An arginine stands out on the binding face of this anti-sigma factor from Actinomycetota: a positive charge at one end of a largely acidic, helical surface. The binder set against it is an antibody Fv.

Target sequence: MKADEITLTMPRDRAFYTVAHLVLGGLGIRLNLTIENLEDLQLALDAVLERVRETDEVTITLRLKGGEIETAIGPMRDGVGDELEASGGEEVGLRRILDTLVDRVELSPGEGGDWVKLTKAVEVRSE

Starting design: VH: QVQLVQSGAEVKKPGASVKVSCKAFGYSSTIKLIHWVRQAPGQGLEWVGWILNDDSVTNYAQKFQGRVTMTRDTSISTAYMELSRLRSDDTAVYYCARLAPGDFGFDIWGQGTMVTVSS VL: DIQMTQSPSSVSASVGDRVTIACRASESISLYLNWYQQRPGKAPQLLIYAADILQSGVPSRFSGSGSGTDFTLTINSLQPEDFATYYCQQSNLFSATFGGGTKLEIK

A model of the two together, with the target as the first chain:
Amino acid sequence: MKADEITLTMPRDRAFYTVAHLVLGGLGIRLNLTIENLEDLQLALDAVLERVRETDEVTITLRLKGGEIETAIGPMRDGVGDELEASGGEEVGLRRILDTLVDRVELSPGEGGDWVKLTKAVEVRSE
Amino acid sequence: QVQLVQSGAEVKKPGASVKVSCKAFGYSSTIKLIHWVRQAPGQGLEWVGWILNDDSVTNYAQKFQGRVTMTRDTSISTAYMELSRLRSDDTAVYYCARLAPGDFGFDIWGQGTMVTVSS
Amino acid sequence: DIQMTQSPSSVSASVGDRVTIACRASESISLYLNWYQQRPGKAPQLLIYAADILQSGVPSRFSGSGSGTDFTLTINSLQPEDFATYYCQQSNLFSATFGGGTKLEIK
């Protein structure tokens, strides 16, 4: 089977972000992800969701391919690129936090603005 | 069924340092993000800072910059908070807590560690 | 920095009463507002998150409301176990700020 992909378009509302977490949790069960990997992805997703563009909806795409899970979130509000590259005085920046949780963080143009893509290598447990 | 268990009470003199430990137990014993909160006797809750899995990934409240250091030993699922140059107004119960994914609430708290600073 | 202001600082009430506690943020925090209950000698316990969502196991007599800068915790029909101190908290992944607390005492 080719790569599995799930796309969620939902209201930009914290009450609905629980749906994204439930889907990610379900993927975690299906893929036998460790609890540690699932928690990392959930924290990373939360950090990115705090920075989505102030529009009616947010879109999240989850893809499993080649032992990696990719999570694309968008559209982002303006300035997220600067946050990902910022070196703030006493505070650790968004890039540093995400790099601790996932293996790769990319920002790219997409529909409605910039999108963040998070990539985490996952050990899919074989029987 | 995650639990956070903290080290015992400490009595310190002004100018000394204290290091409080917070060990995670249970099914998900590797907690990535630990917050520290303190409470002086009869007072409210005051956020101190947090540490993420890596010792170099920390964020401290401005009031504590330069006096607090948070570290971790992931091999024993333990986080530490060290506060230096203690003063009498650092007397407080120090809590560690987990931030729940998706909720941004502190859903699991340690039992607290009383630190008393007196001459 | 965001300042969180709670009022009142204390309230005396009787079992069966309805109590309302207010929390105000110095700038808009959307729905990133939590409520905690703390009994004497115990760690705080999460009561409500996202302004109005009850944590699992919390009785339905507790409710939260508000958005932006003004938030309210309401306790309907007070029970003996509800006499405690209540804190609001602004929180995200990067920081947290607590209100000054509201002590609820038996009258």
């Amino acid at each position: 089977m080719k790569a599995d992909e799930i796309t969620l378009t939902m209201p930009r509302d914290r009450a609905f972000y629980t749906v994204a977490h439930l889907v990610l949790g379900g993927l975690g069960i299906r893929l036998n992800l460790t609890i540690e990997n699932l928690e990392d992805l959930q924290l990373a997703l939360d950090a990115v969701l705090e920075r989505v563009r102030e529009t009616d909806e947010v879109t999240i795409t989850l893809r499993l391919k080649g032992g990696e899970i990719e999570t694309a979130i968008g559209p982002m509000r303006d300035g997220v690129g600067d946050e990902l590259e910022a070196s703030g005085g006493e505070e650790v920046g968004l890039r540093r936090i995400l790099d601790t949780l996932v293996d790769r963080v990319e920002l790219s143009p997409g529909e409605g603005g910039d999108w963040v893509k998070l990539t985490k290598a996952v050990e899919v447990r074989s029987e | 069924q995650v639990q956070l268990v903290q080290s015992g009470a400490e009595v310190k003199k002004p100018g000394a340092s204290v290091k409080v430990s917070c060990k995670a137990f249970g099914y998900s014993s590797t907690i990535k993000l630990i917050h520290w909160v303190r409470q002086a006797p009869g007072q409210g809750l005051e956020w101190v800072g947090w540490i993420l899995n890596d010792d170099s990934v920390t964020n401290y409240a401005q009031k504590f910059q330069g006096r607090v250091t948070m570290t971790r030993d992931t091999s024993i699922s333990t986080a530490y908070m060290e506060l230096s140059r203690l003063r009498s107004d650092d007397t407080a119960v120090y809590y560690c807590a987990r931030l729940a994914p998706g909720d941004f609430g502190f859903d699991i708290w340690g039992q607290g560690t009383m630190v008393t600073v007196s001459s | 920095d965001i300042q969180m202001t709670q009022s009142p600082s204390s309230v005396s009430a009787s079992v069966g009463d309805r109590v309302t506690i207010a929390c105000r943020a110095s700038e808009s925090i959307s729905l990133y507002l939590n409520w905690y209950q703390q009994r004497p000698g115990k760690a705080p316990q999460l009561l409500i998150y996202a302004a109005d969502i009850l944590q699992s196991g919390v009785p339905s007599r507790f409710s939260g409301s508000g958005s932006g800068t003004d938030f309210t915790l309401t306790i309907n029909s007070l029970q003996p176990e509800d006499f405690a101190t209540y804190y609001c908290q602004q929180s995200n992944l990067f920081s947290a700020t607590f209100g000054g607390g509201t002590k609820l005492e038996i009258k």

Every complex described here is a computed model, and every outcome is a prediction drawn from those models, not a measurement. Heavy and light chain residues carry the prefixes H: and L:, target residues carry none, and numbering is sequential along each chain.

The arginine, R14, initially meets H:F104, L:Y32 and L:A50. The acidic stretch runs through E36, E39, D40, D46 and E50, and beside it L43, A47, V92 and I97 offer nonpolar surface. Each mutant is built on and compared with the template, meaning the best design so far.

The first mutant, L:Y32F with L:D52N, has lower predicted affinity than the starting design. In the template, L:Y32 of CDR-L1 rests against R14, while L:D52 of CDR-L2 has no stable partner. Phenylalanine keeps the ring and drops the hydroxyl, so a polar group may be useful here. The mutant cannot be placed reliably on the target, however, and its contacts cannot test that idea.

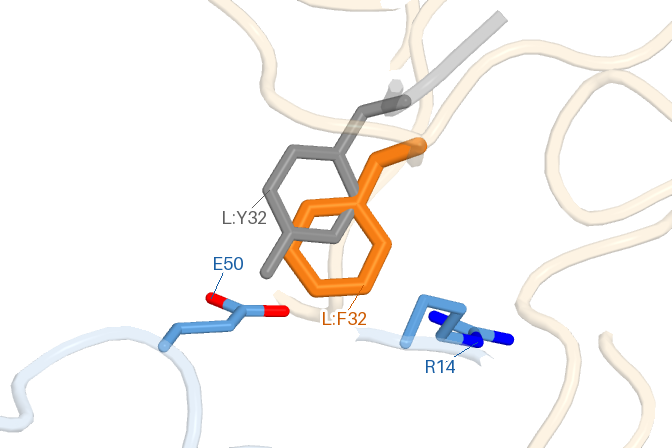
L:Y32F near R14 and E50, with the old side chain in gray, the new one in orange and target residues in blue. Dashes in these pictures mark polar contacts in a single prediction; the discussion ignores those that don't recur across predictions.

H:K32R with L:F94L is predicted to improve binding. In CDR-H1, lysine forms salt bridges to E36 and D40; arginine keeps the D40 bridge and lies along E36 and E39. Its broad guanidinium group plausibly suits a cluster of carboxylates. In CDR-L3, leucine retains phenylalanine's contact with I97 but gives up R51, and elsewhere H:N53 gains a hydrogen bond to the T100 backbone. Neither substitution can be credited alone, and both enter the template.

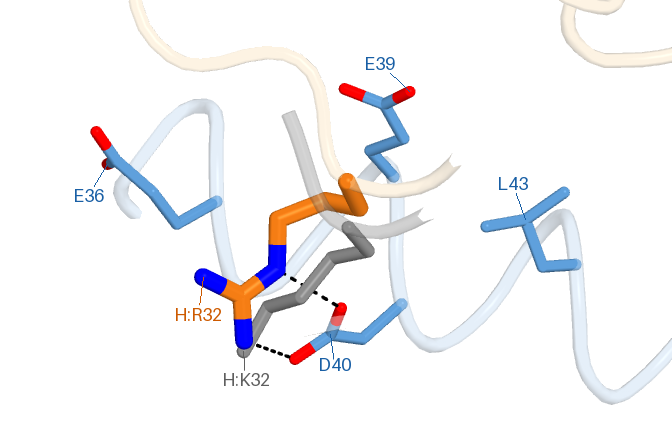
H:K32R beside E36, E39, D40 and L43.

The CDR-L1 pair L:L31N and L:Y32K scores above the template. Leucine only grazes D13 and R14, whereas asparagine hydrogen-bonds to D13. Lysine, like tyrosine, lies against R14, but it adds a salt bridge to E50. The new polar pairings seem to outweigh the cost of setting one positive charge near another. Both substitutions are kept.

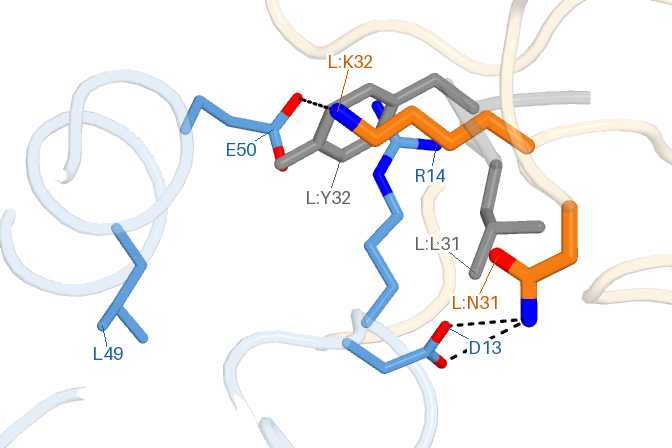
L:L31N and L:Y32K with D13, R14, L49 and E50.

Predicted affinity is higher with H:V57L and L:L93F. In CDR-H2, valine touches T100, while the longer leucine also reaches V92, R96 and I97. In CDR-L3, phenylalanine extends a contact with A47 to L43 and I97. Larger hydrophobic side chains from the two chains thus converge on I97, probably burying more nonpolar surface. This mutant becomes the template.

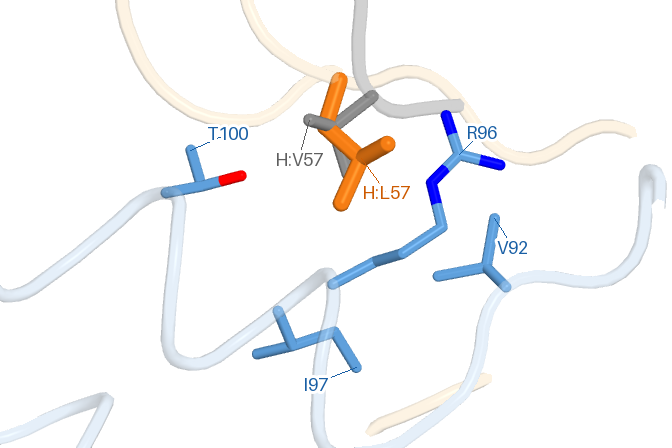
H:V57L among V92, R96, I97 and T100.

H:W50S with L:N31R scores far below the template. The CDR-H2 tryptophan covers V92 and I97, and serine holds on to neither. Arginine does form a salt bridge with D13, but the hydrogen bond from the L:S91 backbone to R14 disappears. A likely lesson is that an added ion pair need not repay the loss of a large hydrophobic contact.

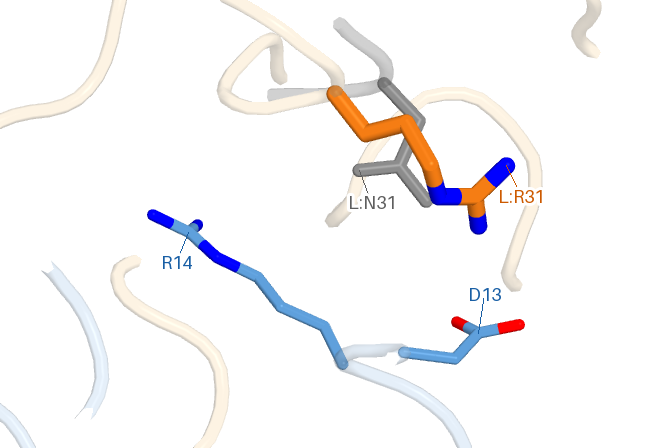
L:N31R next to D13 and R14.

Together, H:R32N and H:L52W are predicted to impair binding severely. Asparagine removes the charge that pairs with D40, and tryptophan puts a bulky ring in CDR-H2 where leucine fits against T100 and L101. Either could be costly, but the model settles on no dependable arrangement, so the new contacts are unknown.

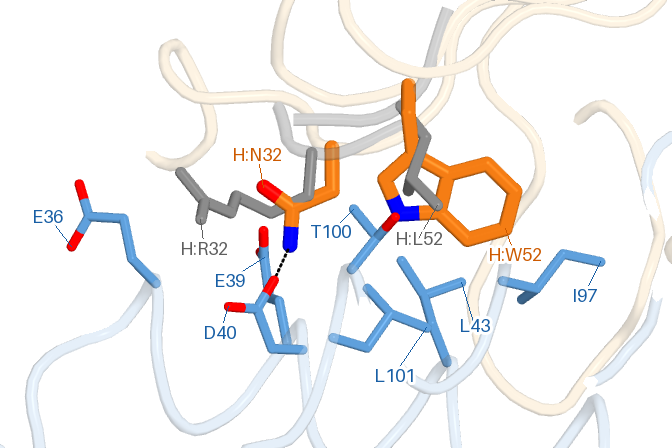
H:R32N and H:L52W with E36, E39, D40, T100 and L101.

In CDR-H3, H:G102V with H:F104H gives much lower predicted affinity. Glycine's backbone hydrogen-bonds to D46; valine loses that bond and touches T18 and H21. Histidine stays against D46 and E50, even hydrogen-bonding to E50, but lacks phenylalanine's contacts with R14 and Y17. The salt bridge from L:K32 to E50 also breaks. The loop may depend on glycine's conformational freedom, on the phenyl ring, or on both.

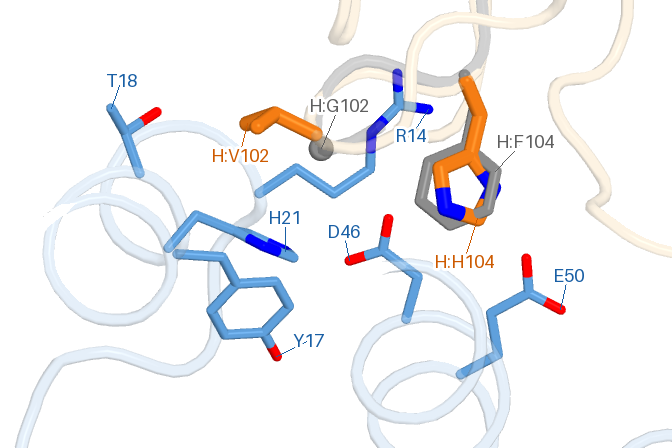
H:G102V and H:F104H amid R14, Y17, T18, H21, D46 and E50.

The mutant carrying H:T30F and H:R32Y scores far below the template. Threonine sits at the fringe of E36 and E39, while arginine lies against both and pairs with D40. No trustworthy bound structure emerges for the mutant. As chemistry, uncharged aromatic rings look a poor exchange for a cation facing this acidic patch.

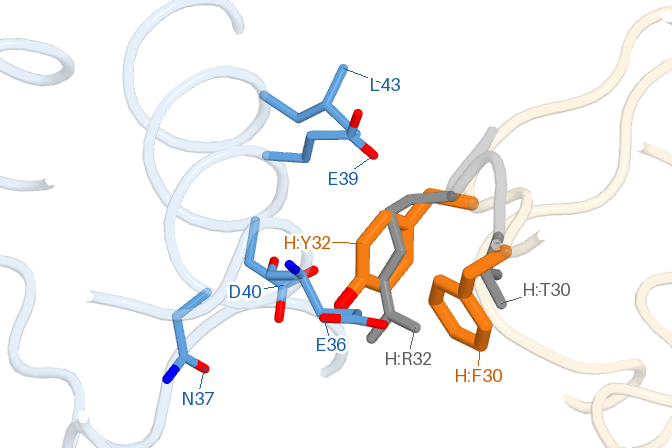
H:T30F and H:R32Y near E36, N37, E39 and D40.

With H:Y27W and H:P101N, predicted affinity is lower. The CDR-H1 tyrosine brushes I35, and tryptophan finds no lasting contact. In CDR-H3, asparagine turns proline's contact with Q42 into a hydrogen bond and adds H21 and L43, while H:R32 loses its backbone bond to E39. Extra contacts at one position do not ensure a gain; proline's rigidity may help to shape the loop.

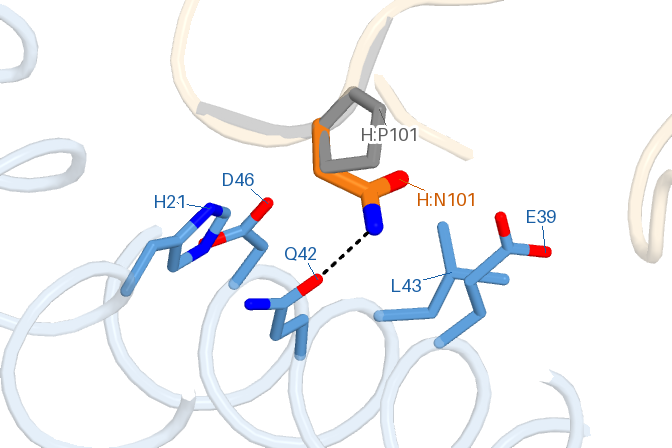
H:P101N with H21, E39, Q42, L43 and D46.

H:N53Y and H:T58L, both in CDR-H2, are predicted to impair binding. Asparagine links two parts of the target, hydrogen-bonding to D40 and to the T100 backbone, whereas tyrosine engages neither. H:58 only skims V92 with either side chain, so the lost amide is the likelier cause.

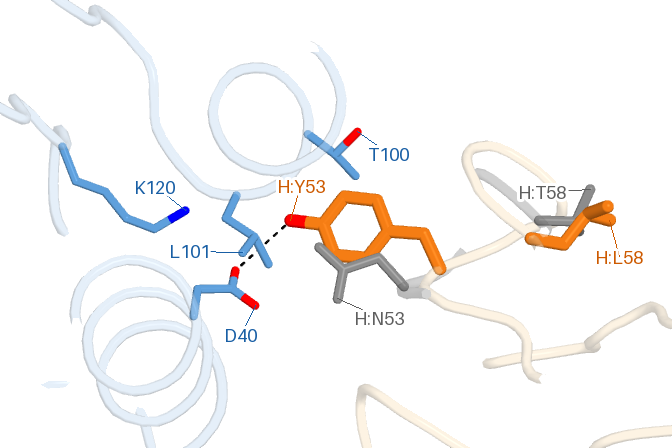
H:N53Y and H:T58L with D40, T100, L101 and K120.

H:D103I combined with L:S91L scores above the template. In CDR-H3, a marginal contact with R14 gives way to an equally marginal one with T18. In CDR-L3, leucine keeps the backbone hydrogen bond to R14 but loses the one from serine's side chain. Nearby, H:P101 gains L43 and H:F104 loses Y17. These contacts do not readily explain the improvement. Both substitutions are carried forward.

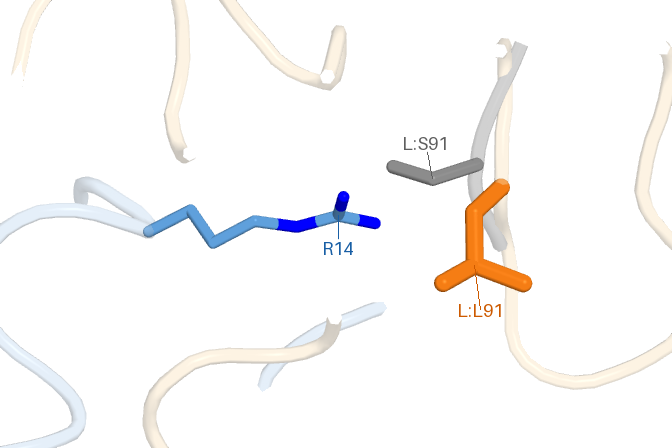
L:S91L beside R14.

Predicted affinity is lower for H:N53W with H:S56G. Tryptophan, like tyrosine before it, forfeits the hydrogen bonds to D40 and T100, and H:56 has no steady contact in either form. H:D55 picks up a hydrogen bond to T100, but H:D54 now approaches the like-charged D40. Both aromatic replacements suggest that a small polar side chain suits H:53.

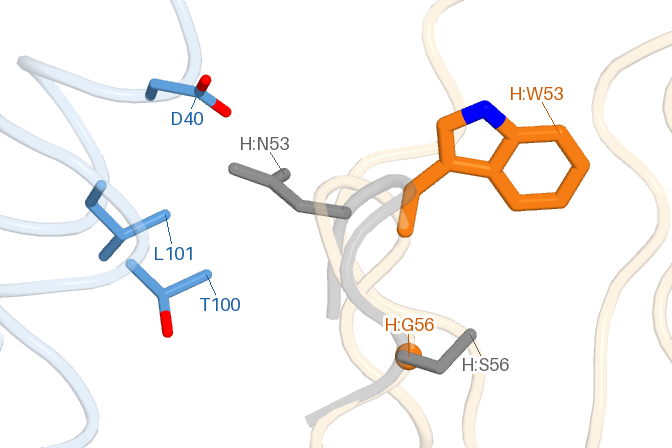
H:N53W and H:S56G near D40, T100 and L101.

Pairing H:L52S with L:F93V is predicted to impair binding greatly. In the template, leucine meets T100 and L101, and phenylalanine spans L43, A47 and I97. The shorter side chains would presumably leave this surface poorly covered, although the mutant's placement is too uncertain to show it.

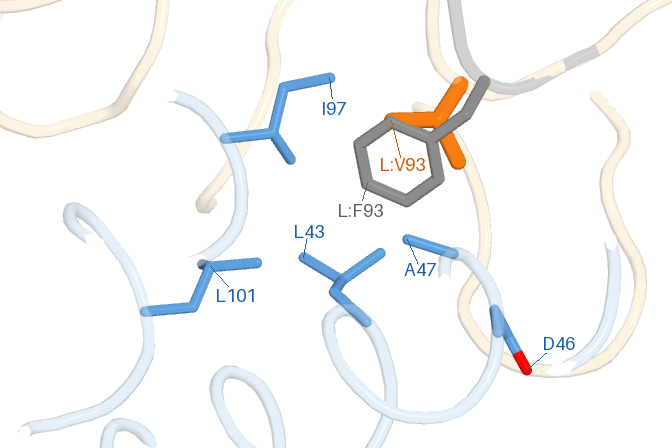
L:F93V with L43, D46, A47, I97 and L101.

L:N31S with L:D52N leaves predicted affinity about unchanged. Serine keeps only a glancing contact with D13 in place of the hydrogen bond, and L:52 remains without a partner. The D13 bond therefore appears dispensable. The tolerance of L:D52N here also hints that L:Y32F drives the first mutant's decline. The template stays as it is.

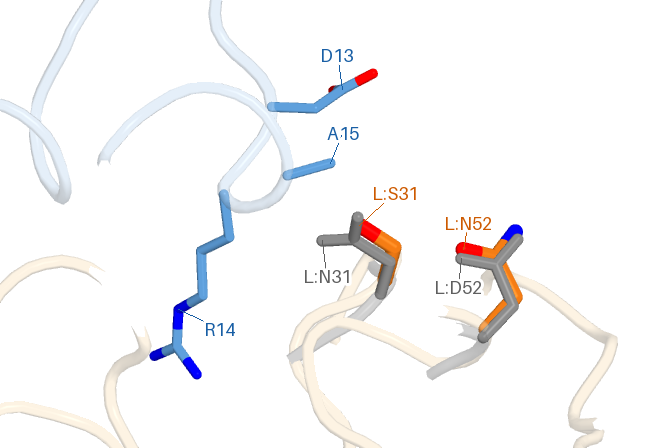
L:N31S and L:D52N with D13, R14 and A15.

L:K32E with L:F93L scores below the template. Glutamate might seem a natural partner for R14, yet it touches that residue without forming a salt bridge, and it faces E50 with a like charge where lysine pairs with it. Leucine, meanwhile, keeps A47 but loses L43 and I97. Repulsion and thinner packing may both contribute.

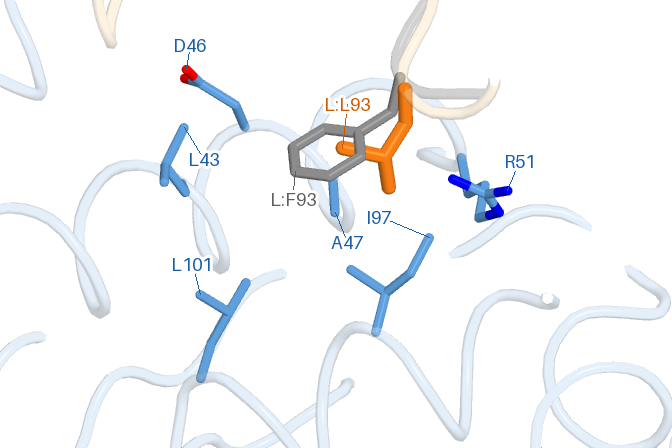
L:F93L near L43, A47, R51 and I97.

The best design overall is the template carrying H:K32R, H:V57L, H:D103I, L:L31N, L:Y32K, L:S91L, L:L93F and L:F94L. Its predicted affinity is far higher than that of the starting design, and its interface is modelled with confidence.

Final design: VH: QVQLVQSGAEVKKPGASVKVSCKAFGYSSTIRLIHWVRQAPGQGLEWVGWILNDDSLTNYAQKFQGRVTMTRDTSISTAYMELSRLRSDDTAVYYCARLAPGIFGFDIWGQGTMVTVSS VL: DIQMTQSPSSVSASVGDRVTIACRASESISNKLNWYQQRPGKAPQLLIYAADILQSGVPSRFSGSGSGTDFTLTINSLQPEDFATYYCQQLNFLSATFGGGTKLEIK

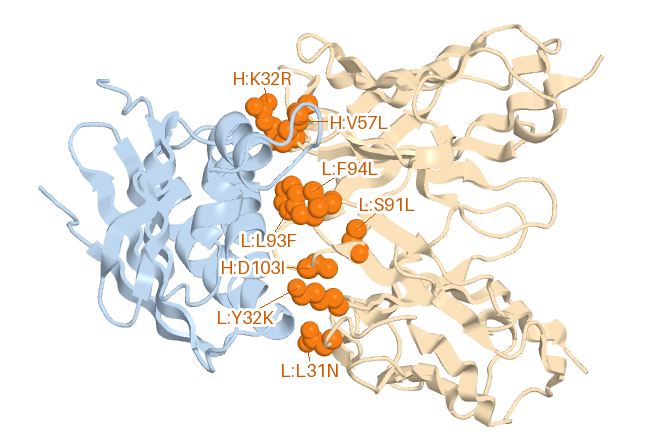
The whole final complex, with the target in pale blue, the binder in pale orange and side chains that differ from the start as orange spheres.

What does this target want from a binder? Because the substitutions come in pairs, each preference is an inference. The predictions favor positive charges at both ends of the acidic stretch: H:R32 for D40 and its neighbours, and L:K32 for E50, despite the nearby R14. They favor substantial hydrophobic side chains at H:W50, H:L52, H:L57 and L:F93, which together cover L43, A47, V92, I97 and L101. They also favor a compact amide at H:N53 between D40 and T100, and a CDR-H3 that retains H:P101, H:G102 for its backbone bond to D46, and H:F104 against R14 and E50. L:31 and L:52 appear more forgiving.

The changes to avoid, by the same predictions, are removing the charge at H:32, reversing it at L:32, shrinking those hydrophobic side chains, and placing an aromatic ring at H:53 or a branched side chain at H:102.